# Substitutions in a nanobody directed against PrtN

A proline in a loop of the *Acinetobacter* pyocin activator protein PrtN marks the point where the CDR1 and CDR3 loops of the starting nanobody meet on their target. Beside it lies accessible backbone, and the neighbouring helices present aromatic, polar and charged side chains.

Target sequence: MKDAKLNIADFLFMQFRTATPTLENVCAVYYPHLCKAKQLEKARKMEFPFICFRIDNSQKSHYLVDLLDLAFVLDNSYKKHYEDFKKINPLIPKSGFLA

Starting nanobody: QVQLQESGGGLVQPGGSLRLSCAASGFTVSNYRMSWVRQAPGEGREWVSSIIPVRGRTYYDDSVKGRFTIARDNVKNTLYLLMDSLKSDDTAVYYCTTTMFDLLEGEDTEVWGQGTQVTVSS

The predicted pose of the binder on its target:
């Protein structure tokens, strides 16, 4: 039995090597056209699809992202594009058709 | 089509209460970070509150913490904002909104309702 959600989270952990990557590192991969100033503005305005948070007592004002929140965001985007692909090519069967 | 529609705004006296509703269609509210944002006349948009997908942890701007409560009804696919102890500074158009990430473009798409007016005055 496959769990697509666990696979995405495992992939992200291998990619970022932490459960709480910095917003800068997340954006370098998933928002490559978004400059640092706009990343910070978007985070301050709470406009990302995930929550950004700061650690107050030990660090500068870095924004961090929860890896599982990010995994859920990516999964939603994938599902939306798959549904859009099915509308363009209605003859593509569901995943169980060829099994 | 993805749509959001707010309702429940109105005129209320200081100290009063209102409940805003946001009906969603074309997507499931519990799968997205849902937010309330407000805009007073002549001002920029101000984030008010968010609820994250699945577990439903809630977040509030300091100006409304303890007075406002964000909630969702997954059966009705509806987001709520329960507003208590209203002040004149809370007068604004209130929008429900969400941001959807587009993996192929590396961009966000914002979904906004039309807004509902809340007026707090004596």
């Amino acid at each position: 039995m496959k769990d697509a959600k666990l696979n995405i989270a495992d992939f992200l952990f291998m990619q970022f090597r932490t459960a709480t990557p910095t917003l800068e590192n997340v954006c370098a991969v998933y928002y490559p056209h978004l400059c640092k100033a706009k990343q910070l503005e978007k985070a301050r305005k709470m406009e990302f699809p995930f929550i950004c948070f700061r650690i107050d007592n030990s660090q500068k004002s870095h924004y961090l992202v929860d890896l599982l929140d990010l995994a859920f965001v990516l999964d939603n985007s994938y599902k939306k594009h798959y549904e859009d692909f099915k509308k363009i090519n209605p003859l593509i069967p569901k995943s169980g058709f060829l099994a | 089509q993805v749509q959001l529609q707010e309702s429940g705004g109105g005129l209320v006296q200081p100290g009063g209460s209102l409940r805003l509703s946001c009906a969603a269609s074309g997507f499931t509210v519990s799968n997205y970070r849902m937010s309330w944002v407000r805009q007073a006349p002549g001002e920029g948009r101000e984030w008010v509150s968010s609820i994250i997908p699945v577990r439903g942890r809630t977040y509030y701007d300091d100006s409304v913490k303890g007075r406002f409560t964000i909630a969702r009804d997954n059966v009705k696919n509806t987001l709520y904002l329960l507003m208590d102890s209203l002040k004149s500074d809370d007068t604004a158009v209130y929008y429900c909104t969400t941001t959807m990430f587009d993996l192929l473009e590396g961009e966000d798409t914002e979904v906004w309702g039309q807004g509902t007016q809340v007026t707090v005055s004596s």

Residues are numbered sequentially along each chain, without an antibody numbering scheme. Every structure, gain, loss and neutral effect described here is computed rather than measured. Each mutant is made from the running best, initially the starting nanobody, and its substitutions are carried forward only if it ranks higher.

## D102L

Asp102 in CDR3, here replaced by leucine, hydrogen-bonds to the target's His81. The prediction for D102L: probably a much worse binder. The mutant cannot be placed reliably on PrtN. Leucine cannot make that bond, though an effect on the loop's shape is also possible.

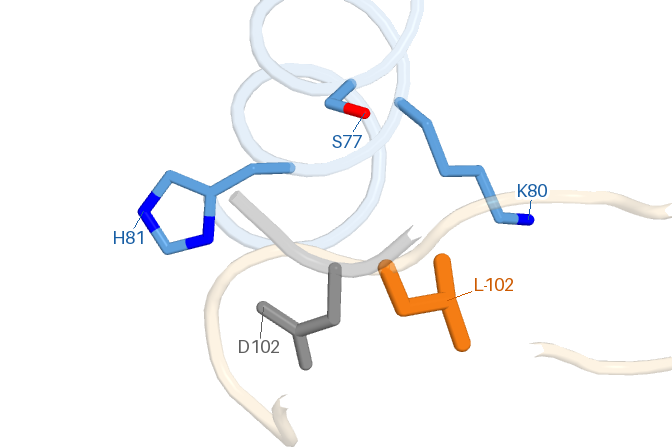
D102L beside target Ser77, Lys80 and His81, with the old side chain gray, the new one orange and target residues blue. These views use one predicted model apiece and draw its polar contacts as dashes; only those that persist from model to model count as bonds in the text.

## L104P

Proline replaces Leu104, a CDR3 residue resting against the target's His81. With L104P, the binder is expected to bind far less tightly. No dependable binding geometry emerges, perhaps because proline both shortens the side chain's reach and restricts the backbone.

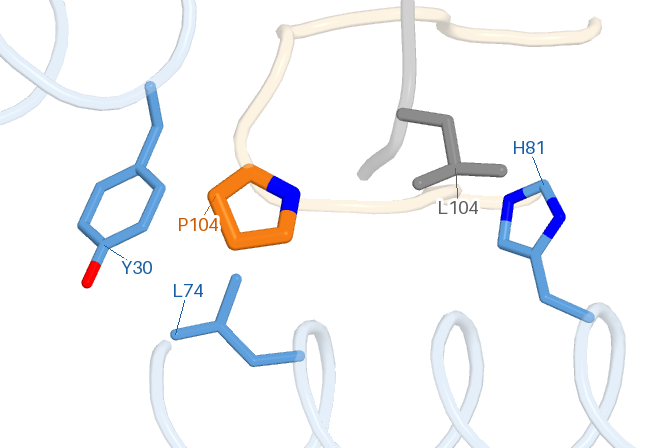
L104P laid onto the earlier design's pose, near target Tyr30, Leu74 and His81.

## R33S

Serine replaces Arg33 of CDR1, which hydrogen-bonds to the target backbone at Met46 and Phe48 and lies against Met46, Pro49 and Ile51. What R33S does to predicted binding is reduce it sharply. The complex becomes uncertain, and serine is presumably too short to reach that backbone.

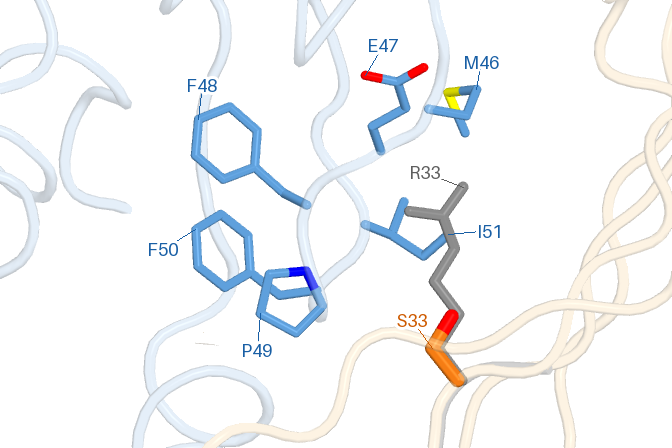
R33S superimposed on the earlier design's pose, with target residues Met46 to Ile51.

## Y59K

Tyr59 in CDR2, which leans on the target's Ile51, becomes lysine. The computed verdict: probably a neutral change. Lys59 still touches Ile51, suggesting that its methylene groups can stand in for the ring. The running best keeps tyrosine.

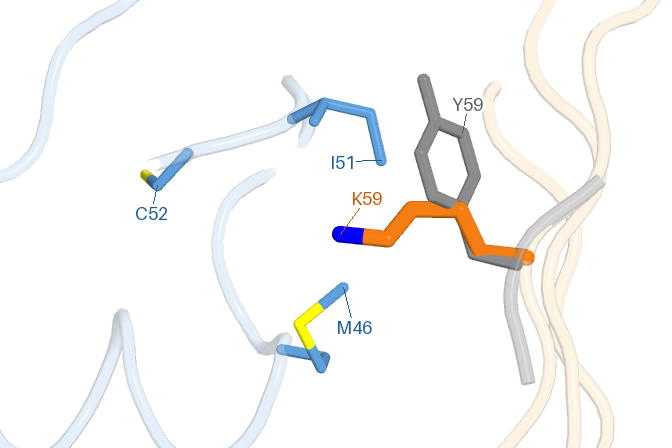
Y59K with target Met46, Ile51 and Cys52.

## Y32S

Tyr32 in CDR1 sits against the target's Asn76 and is shortened to serine. With Y32S, the binder is expected to bind much less tightly. Its orientation is no longer well defined. The ring may be needed to cover Asn76 or to support CDR1 itself.

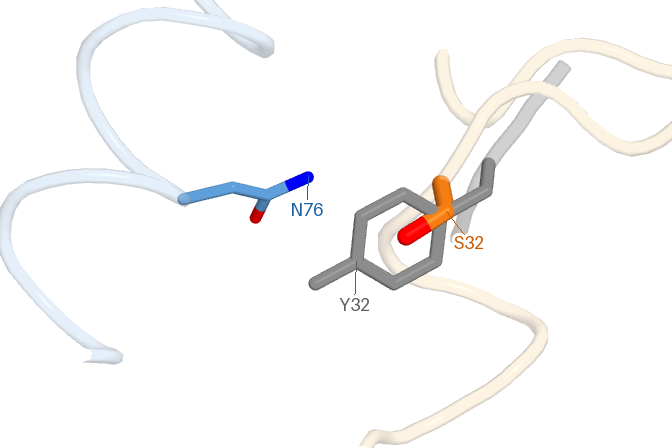
Y32S next to target Asn76.

## N31V+E105Y

Valine replaces Asn31 of CDR1, which touches the target's Phe72 and makes a backbone hydrogen bond to Asn76. Tyrosine replaces Glu105 of CDR3, which only grazes the target's His33. Relative to the running best, the pair greatly reduces predicted binding. There is no trustworthy complex to inspect, and neither substitution can be blamed individually.

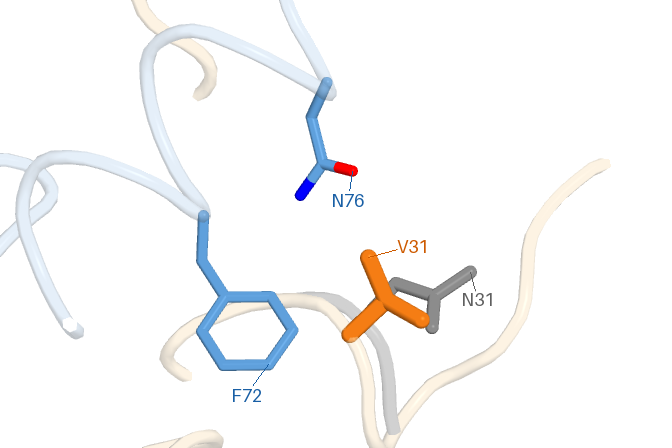
N31V with target Phe72 and Asn76.

## D102R+L103S

Asp102, the partner of target His81, becomes arginine. Its neighbour Leu103, which contacts the target's Tyr30 and makes a backbone hydrogen bond to Ser77, becomes serine. The prediction: probably a far worse binder. The new contacts are unresolved, and the charge reversal, the loss of nonpolar surface or both could be responsible.

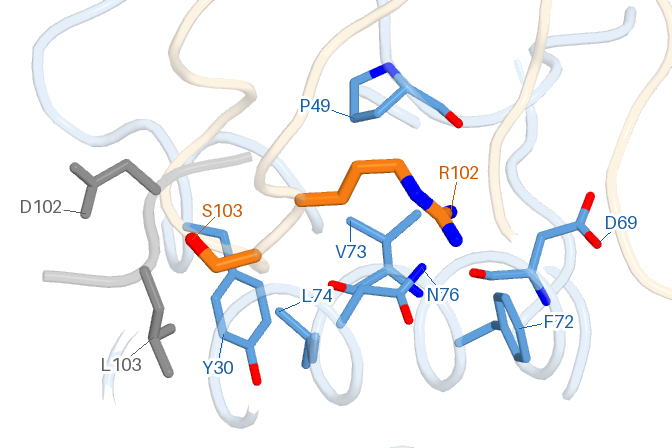
D102R+L103S laid onto the earlier design's pose, with target residues including Tyr30, Val73 and Leu74.

## D102G

Glycine removes the binder's Asp102 side chain, the group that bonds to target His81. With D102G, the binder is expected to bind far less tightly, and it finds no convincing placement. Leucine, glycine and arginine (the last in a pair) all fare badly, so this version of CDR3 seems to depend on aspartate, for either its polar contact or its influence on loop shape.

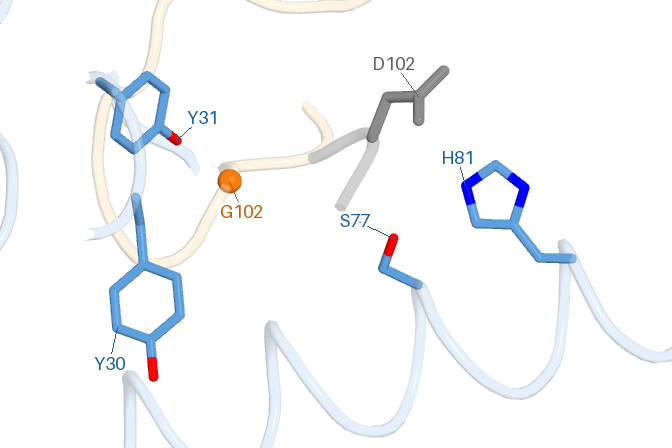
D102G overlaid on the earlier design's pose, near target Tyr30, Tyr31, Ser77 and His81.

## Y32K+I52L

The binder's Tyr32, against target Asn76, becomes lysine, while Ile52 in CDR2, against target Ile51, becomes leucine. The effect on modelled binding is a large reduction, with no reliable arrangement of the chains. Loss of the ring would fit the Y32S result, but I52L may also contribute.

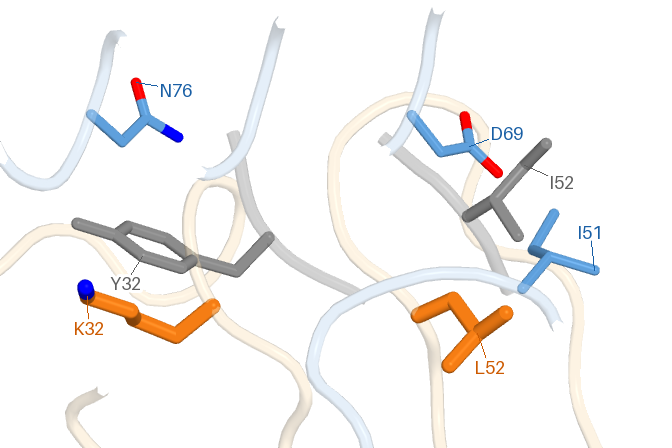
Y32K+I52L with target Ile51, Asp69 and Asn76.

## T99R+L103P

Arginine replaces Thr99 of CDR3, which hydrogen-bonds to the backbone of target Glu47 and touches Phe48 and Pro49. Proline replaces Leu103, the partner of target Tyr30 and Ser77. The computed verdict: probably a better binder. This mutant becomes the running best.

Arg99 keeps the backbone bond and lies along the target's Glu47 and Pro49, though near the like charge of Lys42. Pro103 gives up leucine's contacts to nestle against target Ser77 and Tyr78, possibly stiffening CDR3 in a suitable shape. Elsewhere, the binder's Val54 reaches target Leu68, its Arg57 pairs with target Asp66, and its Glu110 no longer crowds the acidic target Glu47. Its Asp102 loses the bond to target His81, which is evidently dispensable in this setting. The comparison cannot divide the credit between the substitutions.

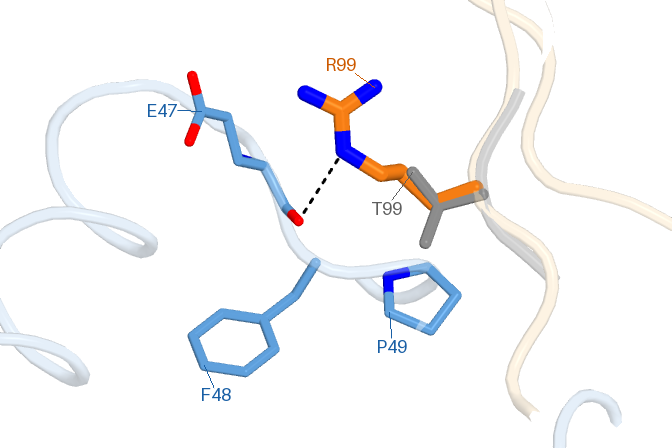
T99R with target Glu47, Phe48 and Pro49.

## R33K

The binder's Arg33, changed here to lysine, now hydrogen-bonds to the target backbone at Met46, Phe48 and Phe50 and lies across that loop as far as Ile51. With R33K, the binder is expected to bind more tightly, and the substitution is kept.

Lys33 retains the bonds to target Met46 and Phe48 and touches Pro49, Phe50 and Ile51, while the binder's recent contacts with target Leu68 and Asp66 disappear. Together with R33S, this suggests a need for a long, positively charged donor. The contacts do not explain lysine's advantage over arginine.

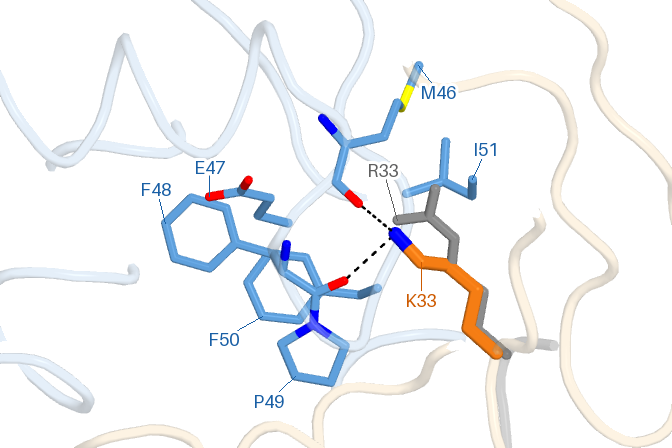
R33K beside target residues Met46 to Ile51.

## R99T

The binder's Arg99 returns to threonine. In the running best it forms a salt bridge with target Glu47, bonds to that residue's backbone and touches Phe48 and Pro49. What R99T does to predicted binding is essentially nothing, so arginine stays.

Thr99 preserves the backbone bond and the contacts with Phe48 and Pro49. Losing the salt bridge may be offset by relieving repulsion from target Lys42. The result points indirectly to L103P as the source of the earlier paired gain.

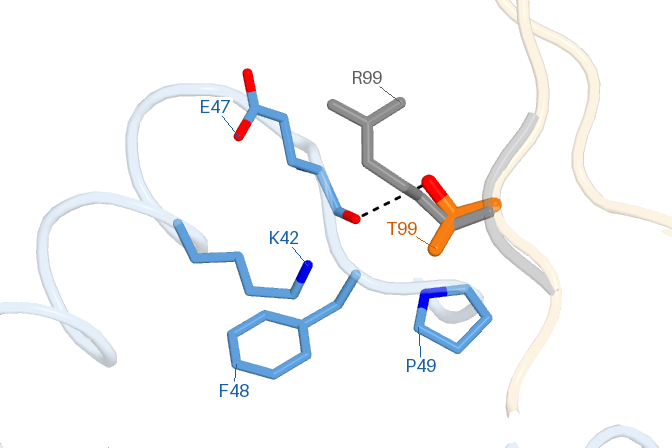
R99T with target Lys42, Glu47, Phe48 and Pro49.

## F101L

Leucine replaces Phe101 of CDR3, which sits among the target's Tyr30, Tyr31, Leu74 and Ser77. The prediction: probably a worse binder. Leu101 keeps a backbone hydrogen bond to Ser77 and touches target Tyr31 and Val73, but misses Tyr30 and Leu74. A broad ring probably fills this partly aromatic patch better, and phenylalanine is retained.

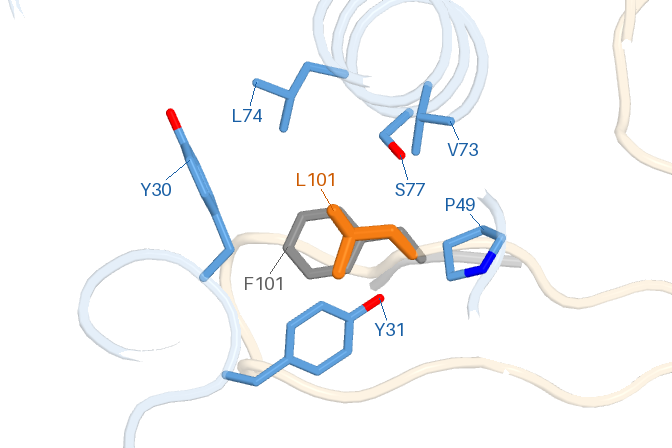
F101L among target residues including Tyr30, Tyr31, Val73 and Leu74.

## G106L

Gly106 in CDR3, which only brushes the target's Tyr30 and Tyr31, becomes leucine. With G106L, the binder is expected to bind more tightly, making this the running best. Leu106 reaches the target's Pro32. The added nonpolar contact plausibly outweighs the loss of the backbone bond between binder Phe101 and target Ser77.

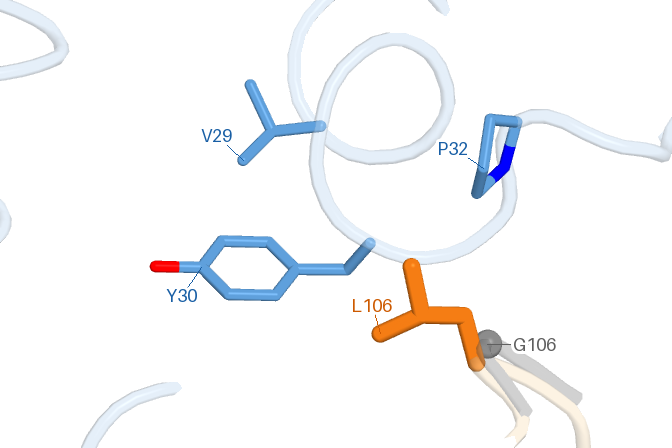
G106L with target Val29, Tyr30 and Pro32.

## V54I

Val54 in CDR2 touches the target's Phe72 and is enlarged to isoleucine. Relative to the running best, V54I does essentially nothing to computed binding and is not kept. Ile54 meets the same ring, and its extra carbon apparently finds no new partner.

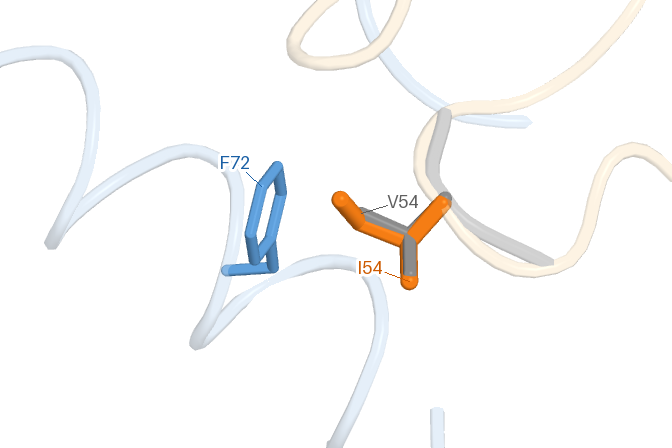
V54I beside target Phe72.

## K33M+F101L

Methionine replaces the binder's Lys33, which bonds to the backbone of target Met46 and Phe48. Leucine again replaces Phe101, against target Tyr30, Tyr31, Leu74 and Ser77. The computed verdict: probably a far worse binder.

Met33 covers target Pro49, Phe50 and Ile51 but cannot donate lysine's hydrogen bonds, and Leu101 again misses target Tyr30. The salt bridges from binder Arg99 and Asp108 to target Glu47 and Lys42 are also lost. The drop exceeds that for F101L alone, suggesting that the amino group matters, although the backgrounds differ by G106L.

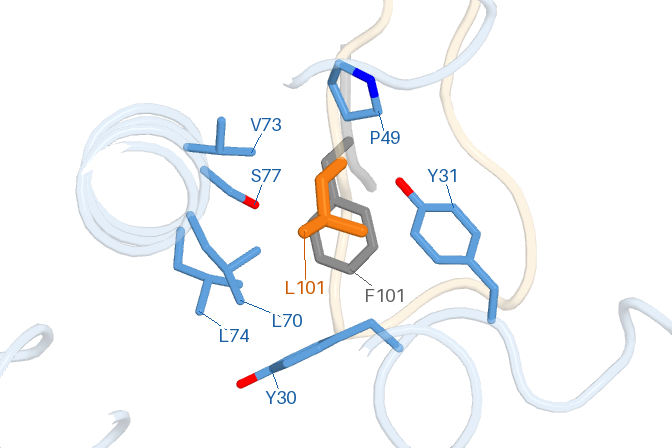
F101L with target residues including Tyr30, Tyr31, Leu74 and Ser77.

## V54W

The binder's Val54, still against target Phe72, becomes tryptophan. With V54W, the binder is expected to bind about as tightly, and valine stays. Trp54 also rests on Phe72. The similar results for valine, isoleucine and tryptophan suggest an open position where bulk is tolerated but unrewarded.

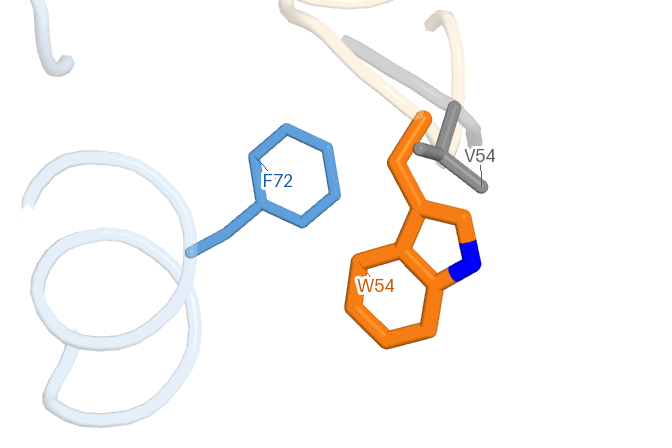
V54W beside target Phe72.

## R55V

Arg55 in CDR2, which forms a salt bridge with the target's Asp69, becomes valine. The effect on predicted binding is negligible, and arginine is retained. Val55 makes no persistent contact with PrtN. The bridge may contribute little, as is common when water competes for both charges.

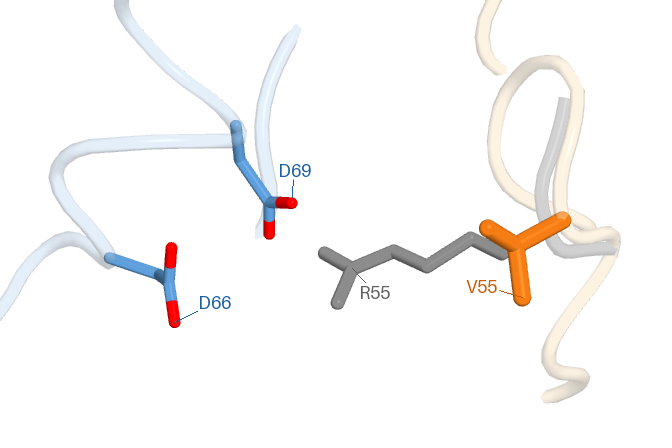
R55V with target Asp66 and Asp69.

## R33K+T99R+L103P+G106L

The best design overall is the one obtained with G106L. It carries these four substitutions, ranks far above the starting nanobody and has a confidently predicted interface.

Final sequence: QVQLQESGGGLVQPGGSLRLSCAASGFTVSNYKMSWVRQAPGEGREWVSSIIPVRGRTYYDDSVKGRFTIARDNVKNTLYLLMDSLKSDDTAVYYCTTRMFDPLELEDTEVWGQGTQVTVSS

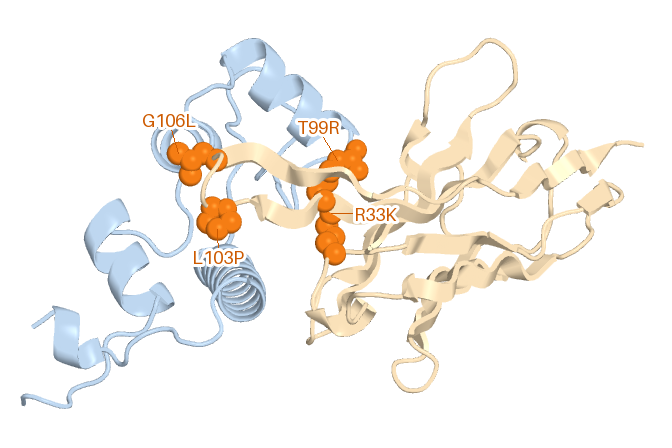
The whole final complex, with the target pale blue, the binder pale orange and side chains that differ from the start as orange spheres.

Against the target loop from Met46 to Ile51, the predictions favor a long, cationic hydrogen-bond donor at binder position 33, with lysine ahead of arginine. Either arginine or threonine serves at position 99. Further along CDR3 they favor an aromatic ring at 101 for target Tyr30, Tyr31 and Leu74, leucine at 104 for target His81, and leucine at 106 for target Pro32. Proline at 103, against target Ser77 and Tyr78, also appears favorable, although it is never tested alone. In CDR1, tyrosine is preferred at 32, facing target Asn76.

Binder positions 54, 55 and 59 tolerate the replacements tried without benefiting from them. The changes to avoid, according to the predictions, are a short or uncharged side chain at 33, loss of the ring at 32 or 101, proline at 104 and, at least in the starting CDR3, replacement of Asp102.